# Designing a minibinder for a DUF6221 family protein

The target is a DUF6221 family protein from Streptomyces hydrogenans. Its site is a helical surface involving residues between R60 and Y80 and between R95 and L100.

Target sequence: MTGSEPAVSGIQEIFDFVSAQLDEDAKLATAVPPGPWAAGTGHADIPASQNTEAALHNARHTPSRVLAEVAFKRSVLEVYRPKPHRLHPDAEIPRMLRLLAAPYAEQPGYQEDWKP

The binder has 70 residues in three helices, of which the first and third face the target.

Starting binder: MSEFERLLEEALELVAAAPYMSDEEVEAQYRLLTERREQAAADGEEEYVPLYEAMIEHLEREQRERRAAQ

The two are predicted to dock like this:
């Protein structure tokens, strides 16, 4: 019974999961081009829905703010980077890794035993 | 819970709250964190200094975002 869980796999798995999710968040934020989405028509493109209430929503969740949040979360994540030769087989997943993973609970690859 | 883990939780809360803080709150947090970074460096607490620096940098980015929106 004891020692049946691969501790290296557990902490390494959640670390890799969070790292991949942060990479994806950054990729999506940078995929919104700053240039003209006009498609040759000027004002008829996608931004028409941003002239009122959507514009106020977008002001709080701009790509720049998303990237800032990702950068900070990467700094925290790096504190918890597993050292393969240092991992104890029985090591529990740190609470902070669980907290970093929690927003991605709906994503493929999230494991239910990671919940905080 | 260790003091370091408590600070990490506070840091994540700060990052999530930053877009909703007033300019005054952002400035107050910036000053507080700067003082704490200096104290941690003076105390030789190497693991705390990078975390305070990351939090300070995040608030600087928030301030830049607000100026760009003016």
């Amino acid at each position: 019974m004891t020692g049946s869980e691969p501790a290296v796999s557990g902490i390494q798995e959640i670390f890799d999961f969070v790292s991949a999710q942060l990479d994806e968040d950054a990729k999506l934020a940078t995929a919104v081009p700053p240039g003209p989405w006009a498609a040759g028509t000027g004002h008829a493109d996608i931004p028409a829905s941003q002239n009122t209430e959507a514009a106020l929503h977008n002001a709080r969740h701009t790509p720049s703010r998303v990237l800032a949040e990702v950068a900070f979360k990467r700094s925290v994540l790096e504190v918890y980077r597993p050292k393969p030769h240092r991992l104890h087989p029985d090591a529990e997943i740190p609470r902070m890794l669980r907290l970093l993973a929690a927003p991605y609970a709906e994503q493929p690859g999230y494991q239910e035993d990671w919940k905080p | 819970m260790s003091e370091f883990e408590r600070l990490l939780e506070e840091a994540l809360e700060l990052v999530a709250a930053a877009p909703y803080m007033s300019d005054e709150e952002v400035e107050a947090q910036y000053r507080l964190l700067t003082e704490r970074r200096e104290q941690a460096a003076a105390d030789g607490e190497e693991e705390y200094v990078p975390l305070y620096e990351a939090m300070i940098e995040h608030l600087e980015r928030e301030q830049r975002e607000r100026r760009a929106a003016q």

All structures and outcomes here are computed; none comes from an experiment. Each design is compared with the parent, the best binder up to that point, and replacements always refer to the binder.

## Design 1: V15M/E47D

What follows from V15M/E47D?

Prediction: Binding is reduced. In the parent, V15 on helix 1 rests against target E69 and F72, while E47 on helix 3 has no lasting contact. The model cannot place the variant with confidence, so contacts cannot show which replacement is responsible.

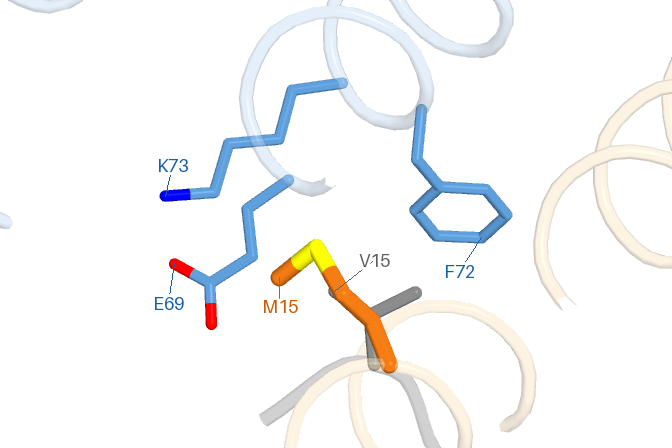
V15M near target E69, F72 and K73, with the old side chain gray, the new one orange and target residues blue, as in all close-ups. In every panel, a dashed line is a polar contact in that particular model; the text counts only contacts that most of the models share.

## Design 2: V15M/A54T

How does V15M/A54T compare?

Prediction: This binder is less likely to bind, and its placement is uncertain. Both V15 and A54, on helix 3, touch target F72 in the parent. Two larger side chains might crowd that ring.

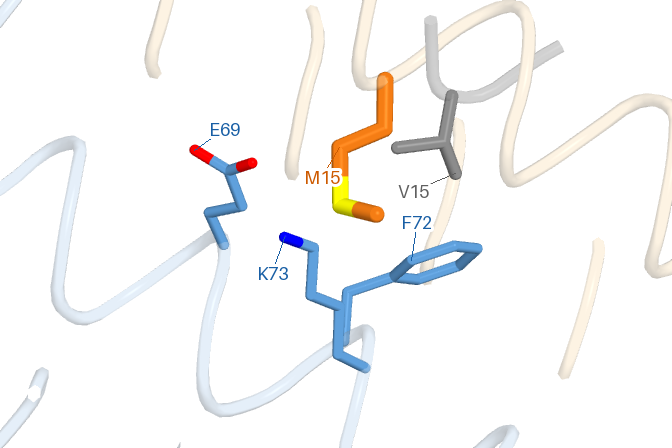
V15M with target E69, F72 and K73.

## Design 3: V15I/M55I

What does V15I/M55I do?

Prediction: The pair impairs binding, and no reliable complex emerges. M55 on helix 3, like V15, lies against target F72. Isoleucine keeps both positions hydrophobic, but its bulk and branching may fit the ring less well.

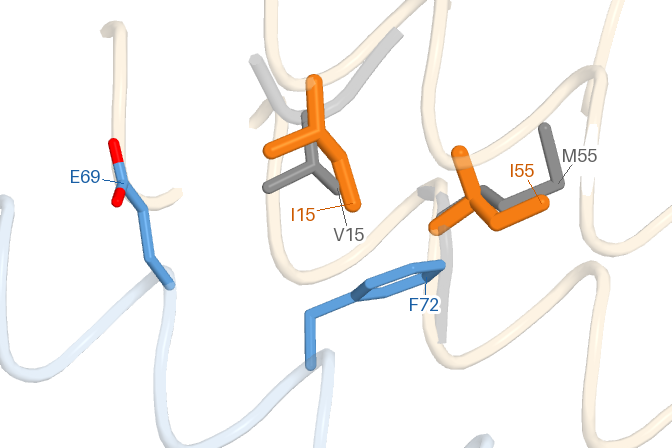
V15I/M55I overlaid on the parent's pose, with target E69 and F72.

## Design 4: A11F/L12T

How does helix 1 respond to A11F/L12T?

Prediction: Affinity decreases, with no dependable pose. Binder A11 touches target F72, and L12 spans target F72, M96 and L100. Phenylalanine may need too much room, and the shorter, polar threonine may cover this hydrophobic patch poorly.

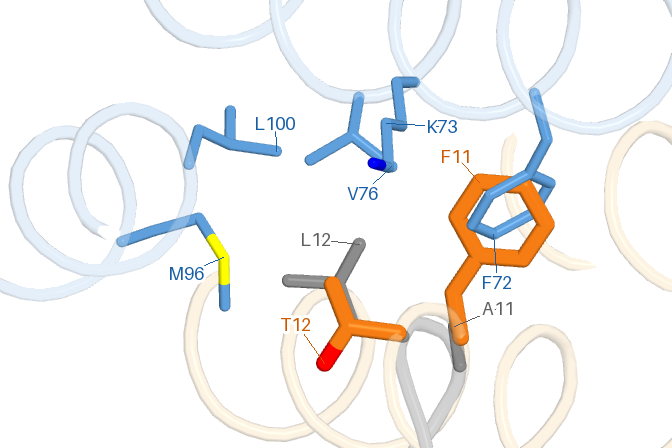
A11F/L12T overlaid on the parent's pose, with target F72, K73, V76, M96 and L100.

## Design 5: E5D/L8G

What happens when E5D/L8G shortens two side chains on helix 1?

Prediction: Binding is improved, and this becomes the parent. E5 only grazes target Y80 and M96, whereas D5 rests against target R95, an opposite charge. L8 contacts target V76, Y80 and M96, but G8 merely brushes M96.

Elsewhere, binder F4 gains target Y80 and binder L51 gains target V76, while binder L12 loses target L100 and binder E65 loses target T62 and R65. Removing the leucine may let the helices settle differently, though neither replacement is tested alone.

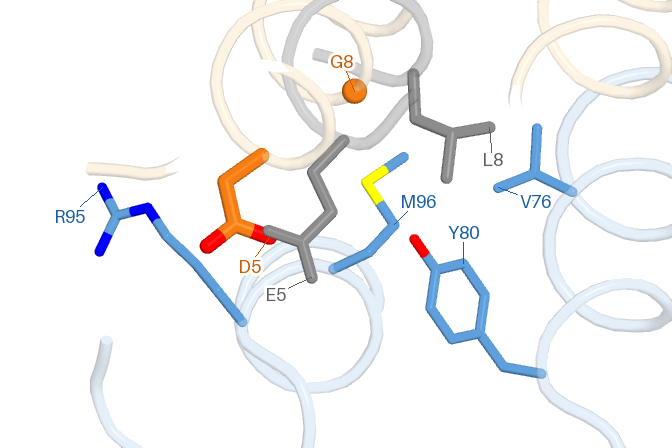
E5D/L8G with target V76, Y80, R95 and M96.

## Design 6: F4Y/P50Y

What do the two tyrosines of F4Y/P50Y bring?

Prediction: Affinity decreases. Y4 keeps the contact of F4 with target Y80 and adds V79. On helix 3, P50 hardly reaches target V79, whereas Y50 lies against S75 and V79 and hydrogen-bonds to the S75 backbone.

Binder D5 gains a hydrogen bond to target Y80 but leaves R95, and binder L51 leaves target V76. These losses may outweigh the new contacts.

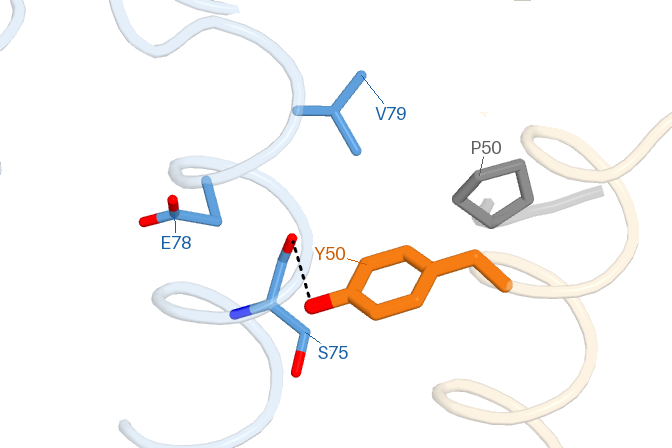
P50Y with target S75, E78 and V79.

## Design 7: D5V/L51E

What is the effect of D5V/L51E?

Prediction: Binding is sharply reduced, and the model finds no convincing pose. Valine removes the negative charge beside target R95, and glutamate puts one where L51 meets hydrophobic target V76. Burying that charge could be costly.

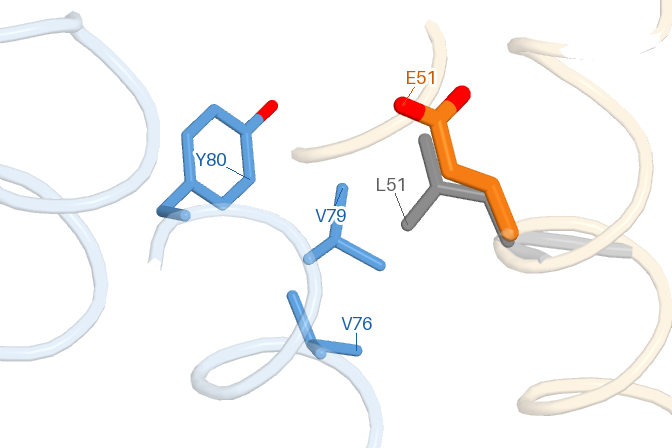
L51E overlaid on the parent's pose, with target V76, V79 and Y80.

## Design 8: E65I

How does E65I, late in helix 3, fare?

Prediction: Affinity increases, and E65I is carried forward. Binder E65 hydrogen-bonds to target S64, whereas I65 packs against target S64 and R65. Binder H58 gains a hydrogen bond to the backbone of target A68, and binder Y20 loses one to target H61. Nonpolar packing seems to suit this spot, perhaps because arginine has a hydrocarbon stem.

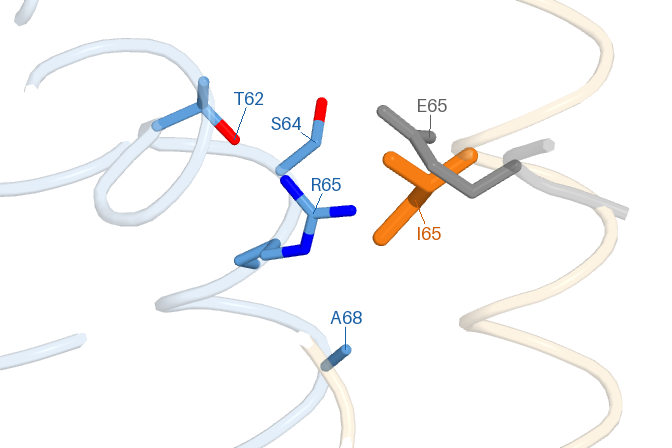
E65I with target T62, S64, R65 and A68.

## Design 9: D5W/A11K

Where does D5W/A11K lead?

Prediction: The design is far less likely to bind and has no trustworthy pose. Tryptophan replaces a small acid beside target R95, and lysine brings length and charge to the spot where A11 meets target F72. Either could disrupt the fit.

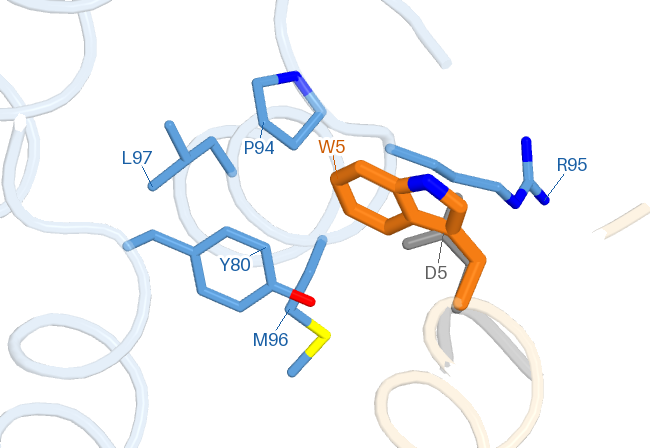
D5W overlaid on the parent's pose, with target Y80, P94, R95, M96 and L97.

## Design 10: A11K/I65L

What about A11K/I65L?

Prediction: Affinity falls steeply, and the binder cannot be reliably placed. Leucine is a mild change from the isoleucine against target S64 and R65. Lysine beside target F72, shared with design 9, is the likelier cause, although it is never isolated.

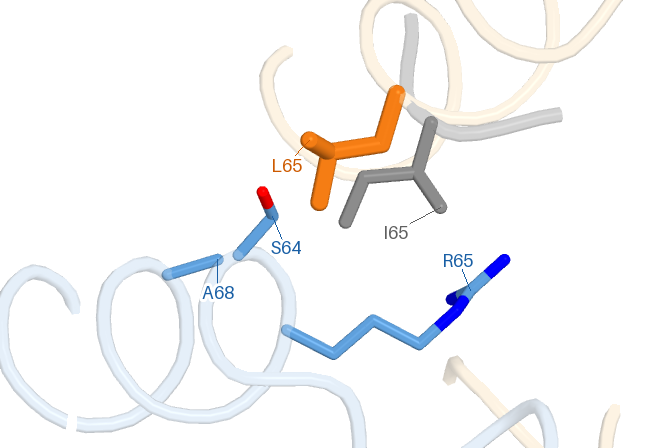
I65L with target S64, R65 and A68.

## Design 11: L12P/R61E

How does L12P/R61E affect the interface?

Prediction: It severely impairs binding. L12 touches target M96 and L99, but P12 keeps only M96. On helix 3, binder R61 lies along target A68 and A71, while E61 keeps only A68. Proline also lacks the backbone hydrogen needed within a helix and may distort helix 1.

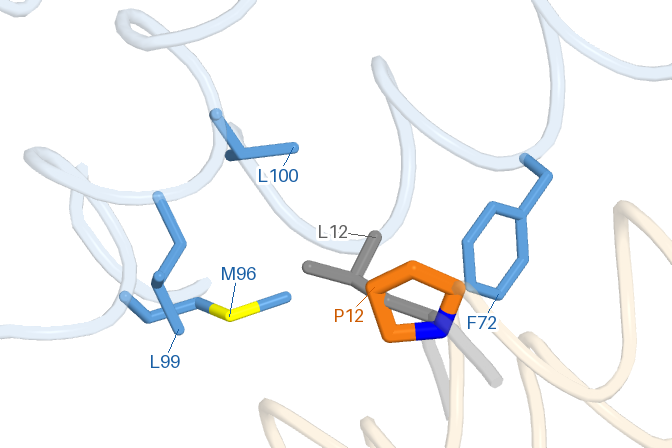
L12P with target F72, M96, L99 and L100.

## Design 12: A54T

What does A54T do alone?

Prediction: Binding is reduced. T54 retains the alanine's contact with target F72 and adds S75, but binder H58 loses its hydrogen bond to the backbone of target A68. The branched side chain may nudge helix 3 out of place.

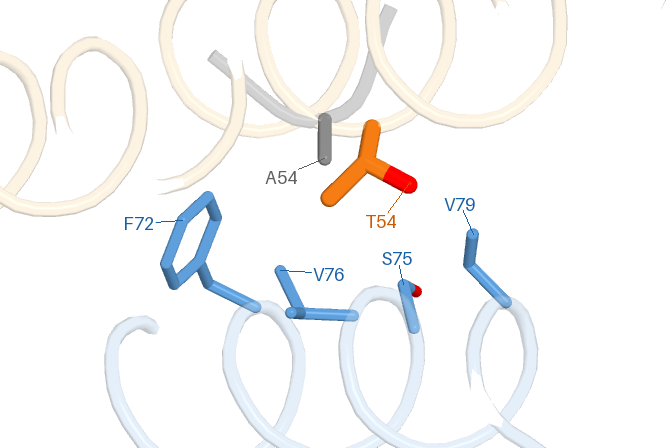
A54T with target F72, S75, V76 and V79.

## Design 13: V15M/L51F

What comes of V15M/L51F?

Prediction: Binding is improved, making this the new parent. V15 touches only target F72, whereas M15 reaches E69, F72 and K73. L51 rests on target V76, while F51 meets V79 and Y80, a suitable surface for an aromatic ring. Binder H58 loses its hydrogen bond to target A68.

V15M also appears in designs 1 and 2, with different partners and a different parent, so methionine alone cannot take the credit.

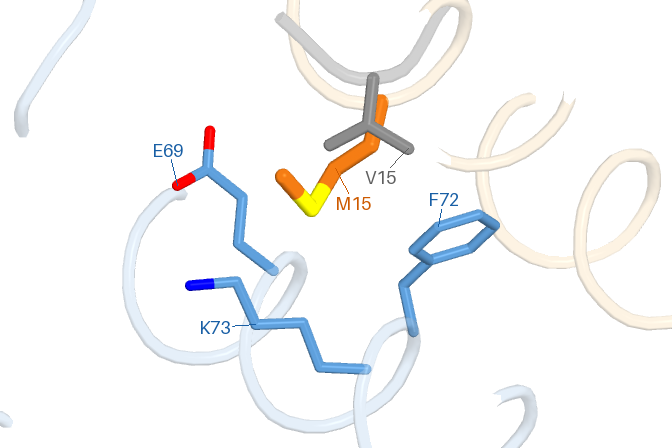
V15M with target E69, F72 and K73.

## Design 14: E47D/A54T

How does this parent take E47D/A54T?

Prediction: The variant is less likely to bind. Neither acid at binder position 47 holds a target contact, while T54 again adds target S75 to F72. Design 12 points to threonine as the probable cause.

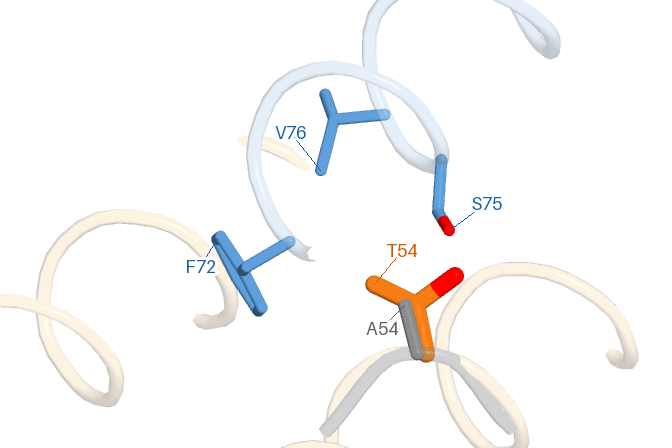
A54T with target F72, S75 and V76.

## Design 15: E35R

Does the charge reversal E35R on helix 2 matter?

Prediction: Binding is essentially unchanged, and the parent stays. Neither side chain engages the target, which probably explains the tolerance. Binder P19 loses contact with target R60 at no evident cost.

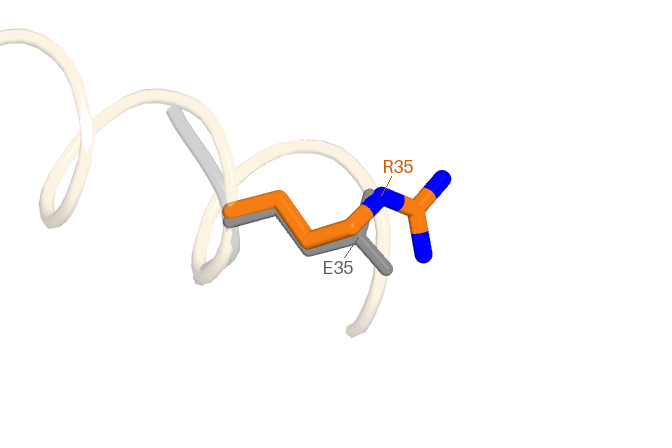
E35R, with no target residue near enough to draw.

## Design 16: M15Q

What changes with M15Q?

Prediction: Affinity stays about level, so M15 is kept. Glutamine still touches target E69 and F72 but not K73. Binder P19 loses target R60, and binder H58 loses target E69. A flexible side chain of similar length appears to serve here even with a polar tip.

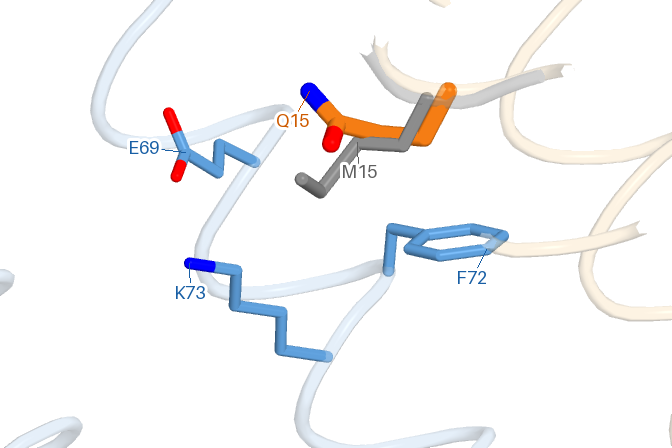
M15Q with target E69, F72 and K73.

## Design 17: A54T

What does A54T alone do to the current parent?

Prediction: Affinity decreases. T54 touches target F72 and S75, where alanine touches only F72. This parent already lacks the H58 hydrogen bond, so its loss cannot be the whole explanation for design 12. Crowding is plausible, but the contacts do not establish it.

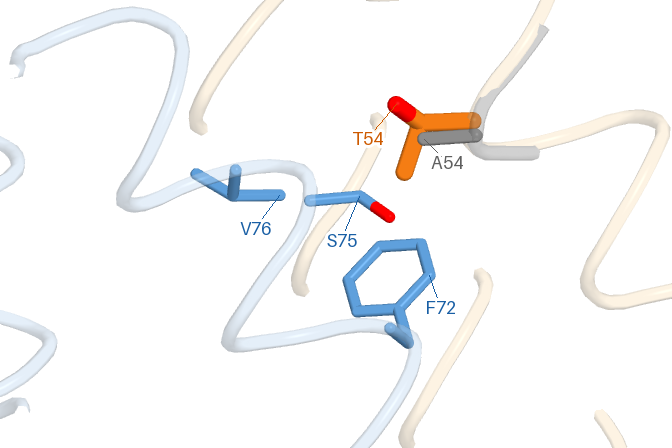
A54T with target F72, S75 and V76.

## Design 18: E13R/E47D

What results from E13R/E47D?

Prediction: Binding is much the same, and neither replacement is kept. Binder positions 13, on helix 1, and 47 make no persistent target contact before or after, which may leave them free to vary.

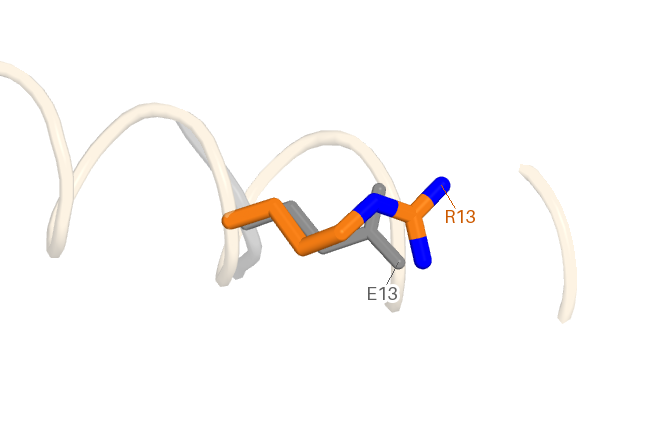
E13R, with no target residue near enough to draw.

## Design 19: R61A

What is the outcome of trimming helix 3 with R61A?

Prediction: The binder is about as likely to bind, and the parent stands. Binder R61 runs along target A68 and A71, whereas A61 scarcely touches A68. These contacts seem to add little, suggesting that L12P is the larger problem in design 11.

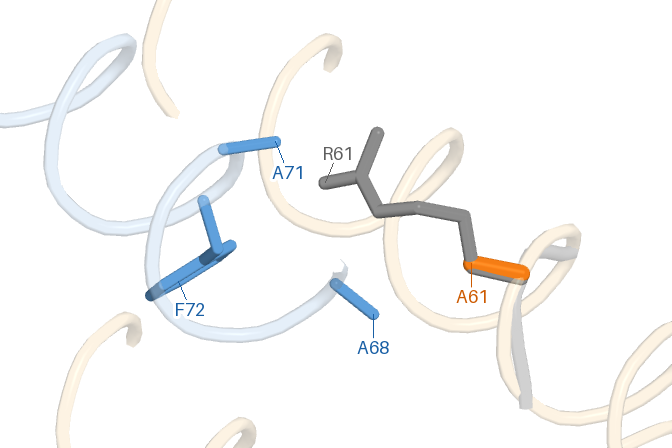
R61A with target A68, A71 and F72.

## What the target wants

The best binder is design 13, carrying E5D/L8G/V15M/L51F/E65I. Its interface is modelled with confidence, and it is predicted to bind far better than the starting binder.

Final binder: MSEFDRLGEEALELMAAAPYMSDEEVEAQYRLLTERREQAAADGEEEYVPFYEAMIEHLEREQRIRRAAQ

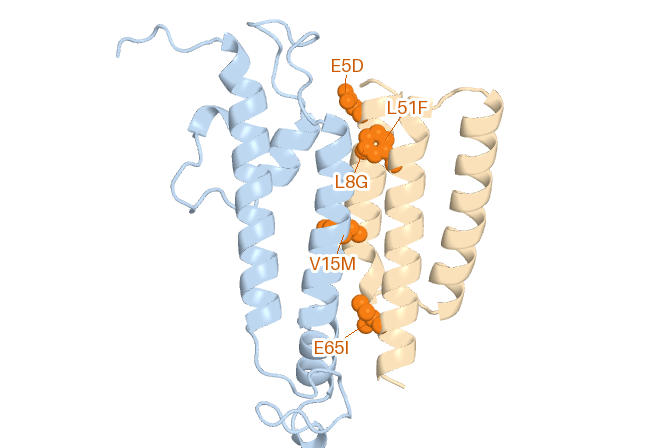
The final complex, with the target pale blue, the binder pale orange and side chains that differ from the start as orange spheres.

The predictions favor a close fit around target F72, made by binder A11, M15, A54, M55 and H58. Positions 11 and 54 do best as alanine among the residues tried, while 15 accepts methionine or glutamine in the final setting.

Nearby, they favor aromatic F4 and F51 against target V79 and Y80, leucine at 12 against target M96 and L99, and the short D5 and G8 as a pair. At the other end, nonpolar I65 suits target S64 and R65, and binder P19 and Y20 meet target R60. Salt bridges flank the interface, from binder E9 to target R95 and from binder E62 to target R65, though neither is tested by replacement.

The clearest predicted liability is threonine at 54. Paired replacements also argue against bulk or charge at 11, proline or threonine at 12, and an acid at 51. Binder positions 13, 35, 47 and 61 appear tolerant. Throughout, a side chain that reaches more of the target does not by itself improve predicted binding.